# Tuning a minibinder against peptide deformylase

The surface of peptide deformylase covered by this binder is made largely of loops, with a partly hydrophobic pocket between an acidic stretch on one side and a short helix on the other. The binder is a 66-residue miniprotein with three helices and a short C-terminal tail.

Target sequence: MIKMRDIIREGNHTLRAEAKQVKFPLSEADQKLANDMMEYLENSQDPELAKKYGLRAGVGLAAPQVDVSEQMAAVLVPSENEDDEPVFKDVIINPVIISHSVQPGALTEGEGCLSVDRDIAGYVIRHDRITLRYYNMAGEEKKIRLKNYPAIVCQHEIDHLHGILFYDHINGDNPFAADDDLVLIS

Starting binder: QSLYEFYKERAEEVQEMLADARRAANPNPDEIKFLERKLAKYQIYLEAMRRGGEDLERAAELFRFI

The predicted pose of the binder on its target:
């Protein structure tokens, strides 16, 4: 089971590396990694399990964050209502953003990362809407449109696969600069 | 490090950032508002961790890393 000690932090070179594409069918190791990353997100979102194992709650976890330089990330965006299906739940493998909105988007609250142990103020400027192509664990091609929060989460995780950290997208001159068309997402 | 200790340290750091932002020669209201919201969320979460139960379940939804 993945725990906080397995998550690498700023300074580890793997967080800044270009990760390798994953080959299909998945090896036993890659199957276990995919399942373990999703298990982390599920456990981290259960308050009792998170407290028991000291897990910081997360909606995304990329393989580079557990020191595996591969293009694989788990995403679990829950619904507001616990009884409803997740807004988006999958392990995304070899993902590519094949199109995106001109209109930018950013979370009003900024972003945080399990691999960054400090608060960084500012809008993380991304695309408000994306079309994502990826492969699931069975090697099936998926194509999906995402907007707002789940689009932001997927872009954050995809960035990890290319050695990009969230604060790379913050305006260096004015971290709160916002063009007229920026969608601020709550 | 425990979850409580981690979030306590984060709250203390944000409190210092907020004090610095307020003392700046040209304070940015957007930065101040951003830091005020973040500090408030940390304080709610820290209190919920002390109390437990339903308070913790509700507060856990406030912090999710992406």

Initially, the binder's tail formed backbone hydrogen bonds with target A57, V59 and G112. Helix 1 lay along target G54–R56 and D117–D119, helix 2 reached target E109, D119 and F176, and helix 3 rested on target P47. Every structure and outcome here was computed, and none was measured in a lab. Each design was built on the running best and compared with it, and substitutions always refer to the binder.

## L3I/E31R/L35M/K41E

L3I/E31R/L35M/K41E was predicted to weaken binding greatly. In helix 1, L3 had packed against target G54, L55 and R56, whereas the β-branched isoleucine kept only the first two. In helix 2, K41E put a negative charge near target E109, probably causing repulsion, while R31 and M35 only grazed the target. No single substitution could be blamed, and the starting design remained the running best.

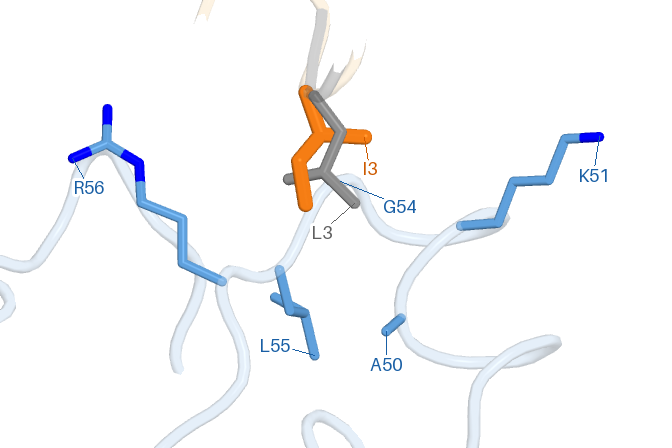
Close-up of L3I near target G54, L55 and R56, with the old side chain in gray, the new one in orange and target residues in blue. Here and below, any dashes link polar atoms that lie close in one sampled model; the discussion ignores those that don't recur across predictions.

## F34W/E57L/F63L/F65A

With F34W/E57L/F63L/F65A, the binder was predicted to bind better. In helix 2, W34 kept phenylalanine's contacts with target A121 and F176, exchanged packing on target E109 and G110 for D119 and I120, and hydrogen-bonded to the target E109 backbone. Tryptophan's ring NH can donate such a bond, which phenylalanine cannot.

In helix 3, L57 packed on target P47 and E82, where glutamate had only brushed P47, and position 63 stayed peripheral. The tail's A65 lost side-chain packing on target R56 and G112 but preserved its backbone hydrogen bonds. The credit could not be divided, and all four substitutions entered the running best.

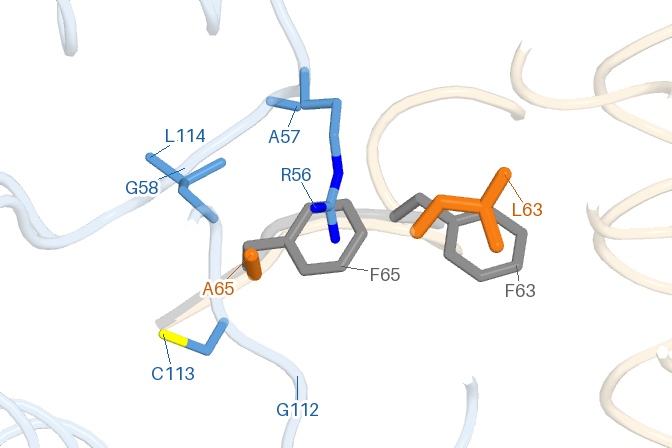
Close-up of F65A and F63L with target R56, A57, G112, C113 and L114.

## R10A/M49Y

R10A/M49Y was predicted to be strongly deleterious. Binder R10, in helix 1, had hydrogen-bonded to the target D117 backbone, packed on target D117 and R118, and formed a salt bridge with target D119. Alanine, short and uncharged, could replace none of this. Y49 in helix 2 lost methionine's contact with target K51, and binder L3 also came away from the target, suggesting a wider loosening. Neither substitution was kept.

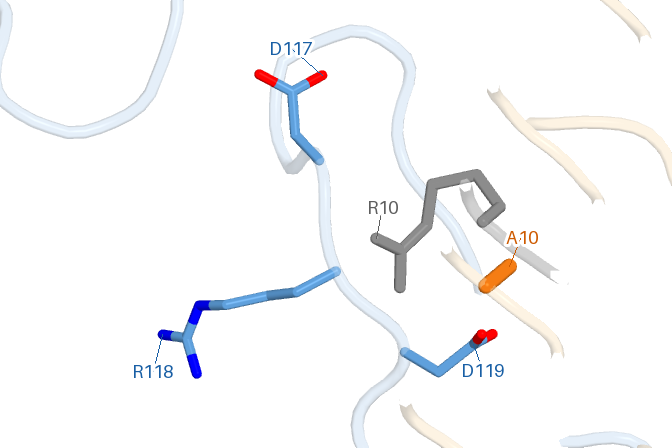
Close-up of R10A with target D117, R118 and D119.

## L3K/V14I/D30N/R37Q

A large loss of binding was predicted for L3K/V14I/D30N/R37Q. K3 only skimmed target G54 and L55, perhaps because a charged side chain suits leucine's site beside target R56 poorly. Q37 in helix 2 gave up arginine's salt bridge to target E109. I14 and N30 preserved the packing on target D119 and F176, respectively, making them less likely culprits. The running best stood.

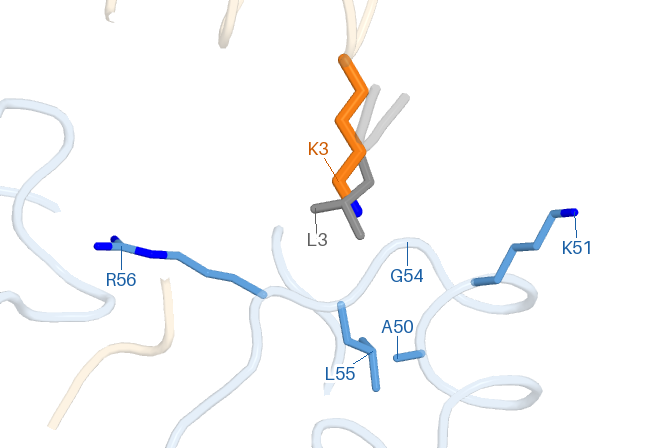
Close-up of L3K with target G54, L55 and R56.

## R10Q/Y42N/M49N/A65Y

R10Q/Y42N/M49N/A65Y was predicted to be neutral. Q10 retained only packing on target D119, and N42 in helix 2 lost tyrosine's hydrogen bond and packing there. N49 kept a backbone hydrogen bond to target K51, while Y65 restored aromatic packing on target R56 and G112. Gains may have offset losses, but evidently binder R10 and Y42 were not indispensable in this combination. Nothing was carried forward.

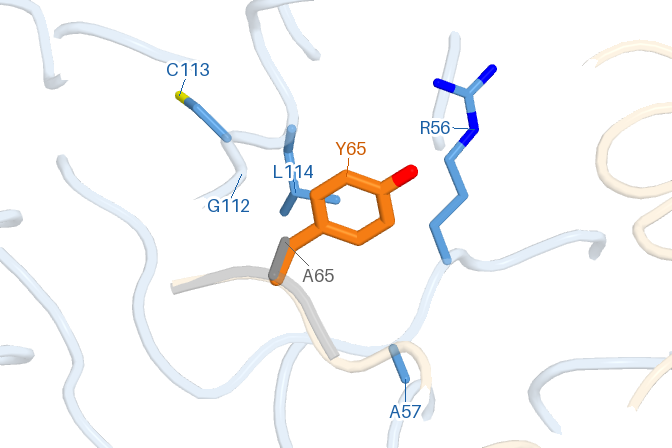
Close-up of A65Y with target R56, A57, G112, C113 and L114.

## M49Y/A60M

The pair M49Y/A60M was predicted to boost binding. In helix 3, A60 had hardly reached target A57, but methionine packed against target Q45, P47, A50 and A57. Its long, flexible, nonpolar side chain apparently filled space that alanine left empty. Y49 this time kept methionine's contacts with target K51, and binder R64 gained a hydrogen bond to target Y149. The contacts pointed toward M60, although it was not tested alone. This design became the running best.

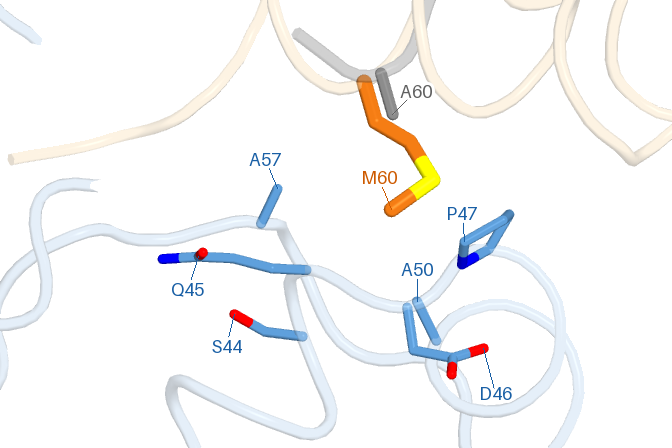
Close-up of A60M with target Q45, P47, A50 and A57.

## R37L/K41Y

R37L/K41Y was predicted to diminish binding sharply. Binder R37 and K41, one helical turn apart, had both formed salt bridges with target E109, and neither replacement carried a charge. Losing both was a plausible cause, but the complex could not be modelled with confidence, so the new contacts were unknown. The pair was discarded.

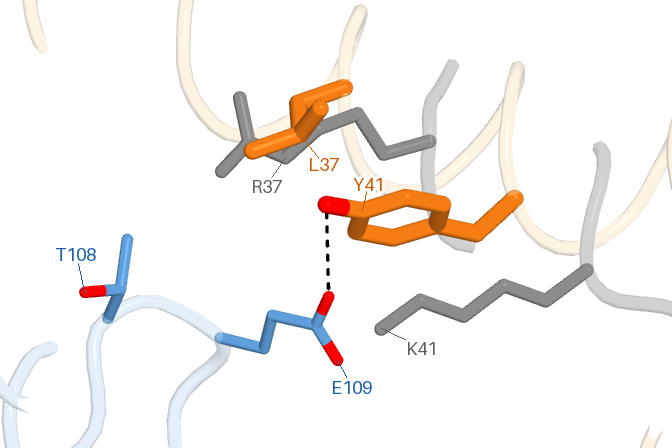
Close-up of K41Y and R37L with target T108 and E109.

## R58A/I66V

For R58A/I66V, predicted binding was essentially unchanged. Position 58 in helix 3 made no stable contact before or after. At the C-terminus, the smaller valine lost target V59 and Y149 but still packed on target E111, V153 and H156 and kept the backbone bond to target G112. The pocket seemed to tolerate one carbon fewer, and the running best was retained.

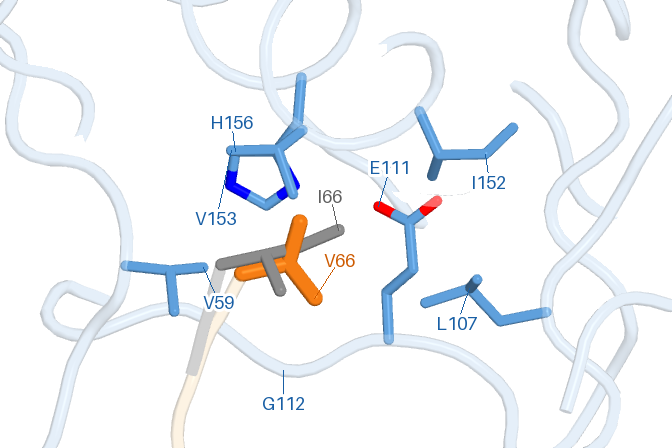
Close-up of I66V with target V59, E111, G112, V153 and H156.

## Y42N/Y49I/L56W/L57K

Y42N/Y49I/L56W/L57K was predicted to bind worse, despite some attractive contacts in helix 3. W56 added a hydrogen bond to the target P47 backbone, and K57 formed a salt bridge with target E82. However, N42 lost its hold on target D119, I49 stopped packing on target K51, and binder M60 and R64 lost their respective contact with target A57 and hydrogen bond to target Y149. These combined losses may have outweighed the exposed new polar bonds, and the design was dropped.

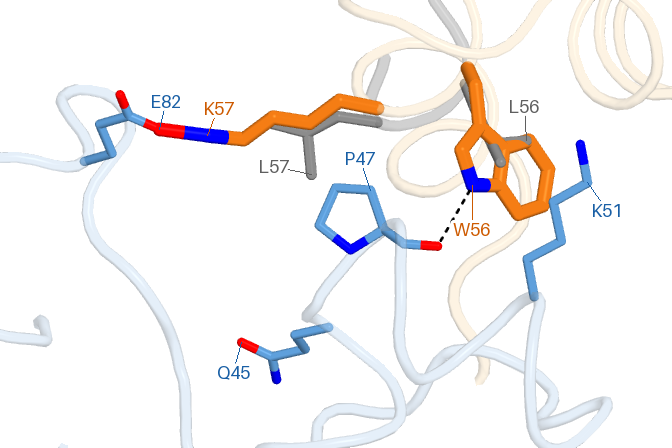
Close-up of L57K and L56W with target P47, K51 and E82.

## R37F/M60I

R37F/M60I was predicted to weaken binding severely. F37 packed on target E109 in place of the salt bridge, and I60 held none of methionine's contacts. The binder shifted, pulling its L3 off the target. Isoleucine's shorter, branched shape may have fitted poorly near target P47, though F37 could also have driven the movement. Both substitutions were left behind.

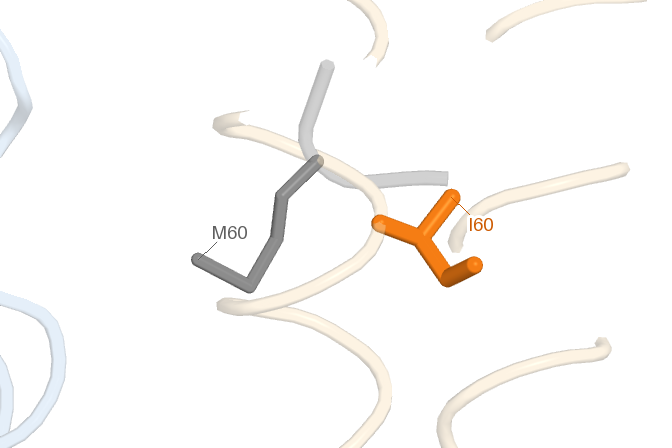
Close-up of M60I, with the old binder laid onto the new pose and no target residue near enough to be drawn.

## D30M/R64L

D30M/R64L made no appreciable difference to predicted binding. M30 in helix 2 packed on target F176 as aspartate had. In the tail, L64 kept target A57 and V59 but lost both the packing and the hydrogen bond with target Y149, suggesting that these were dispensable. The running best stayed in place.

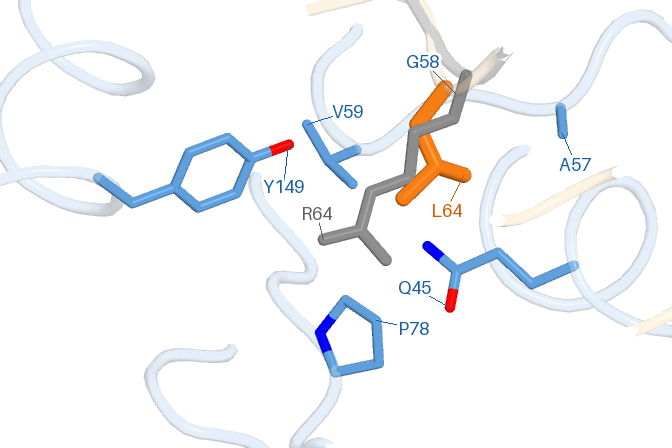
Close-up of R64L with target A57, V59 and Y149.

## D30R/R37G

The predicted effect of D30R/R37G was neutral. Glycine removed the salt bridge from position 37 to target E109. R30 stayed on target F176 and added hydrogen bonds to target Y123 and the target T108 backbone. These may have compensated, or binder K41 may have sufficed as a partner for target E109. The pair was not adopted.

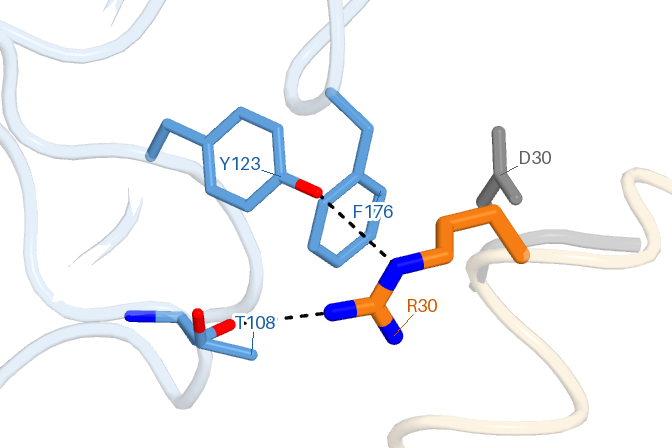
Close-up of D30R with target T108, Y123 and F176.

## E31A/K41N

E31A/K41N was predicted to leave binding about the same. Position 31 only grazed target F176 either way. N41 lost the salt bridge to target E109, but binder R37 was still present, so one positive partner was perhaps enough. The running best did not change.

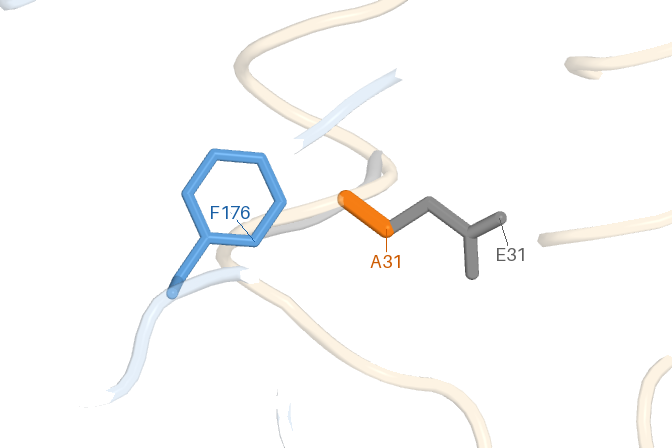
Close-up of E31A with target F176.

## R10H/K41Y

With R10H/K41Y, binding was predicted to be much worse. H10 kept the hydrogen bond to the target D117 backbone but formed no salt bridge with target D119, and Y41 lost contact with target E109. The binder shifted, and its L3 left target G54 and L55. Each salt bridge had been lost separately in a neutral design, so the cause may have been the double loss or the bulkier rings. Neither was kept.

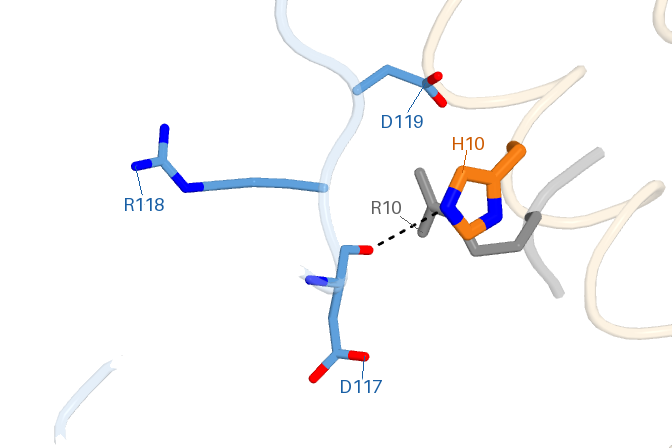
Close-up of R10H with target D117, R118 and D119.

## N28D/D30V/D55E/I66V

N28D/D30V/D55E/I66V was predicted neither to strengthen nor to weaken binding. D28, in a binder loop, remained marginal near target N174, V30 packed on target F176, and position 55 in helix 3 still had no stable contact. V66 again sat against target E111, V153 and H156, now with an extra backbone bond to target G60. These mostly conservative or peripheral changes were not carried forward.

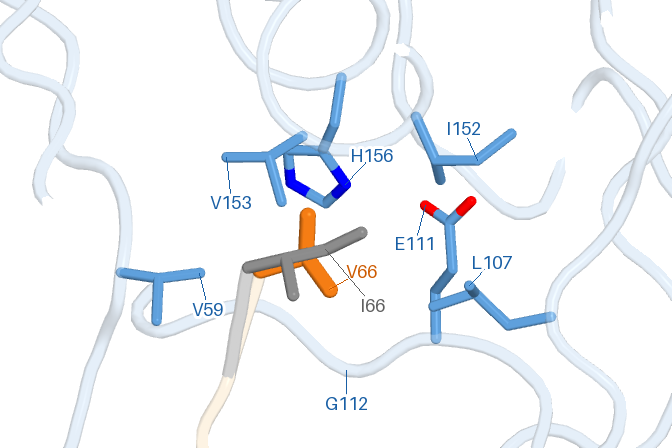
Close-up of I66V with target E111, G112, V153 and H156.

## What this target wants from a binder

The best design overall carried F34W/M49Y/E57L/A60M/F63L/F65A and was predicted to bind better than the start, with a confidently modelled interface.

Final binder: QSLYEFYKERAEEVQEMLADARRAANPNPDEIKWLERKLAKYQIYLEAYRRGGEDLLRAMELLRAI

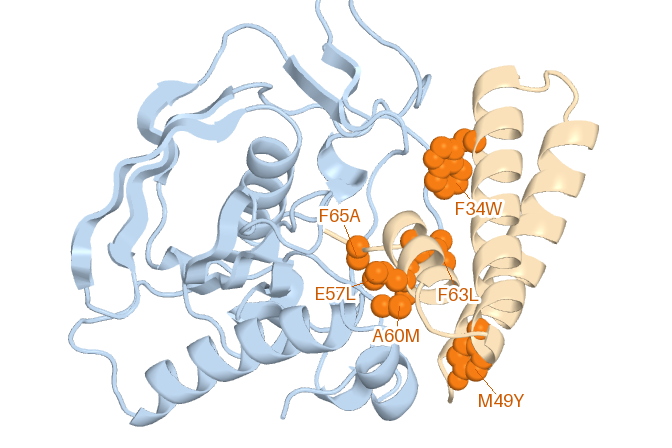
The final complex, with the target in pale blue, the binder in pale orange and the side chains that differ from the start as orange spheres.

The predictions favored a tail anchored by backbone hydrogen bonds from binder positions 65 and 66, ending in isoleucine or valine against target V153 and H156. They also favored tryptophan at binder position 34 between target E109 and F176, methionine at 60 by target P47 and A50, and leucine at 3 along target G54–R56. These preferences were inferred from combined substitutions.

The acidic stretch was best served by positive side chains: binder R10 and K38 at target D119, supported by binder Y42, and binder R37 and K41 at target E109. Individual salt bridges could sometimes be spared, and binder positions 30, 64 and 65 accepted varied side chains. The predictions argued against removing several positive charges together, placing an acid or bulky nonpolar groups opposite target E109, and replacing binder L3 or M60 with isoleucine or L3 with lysine.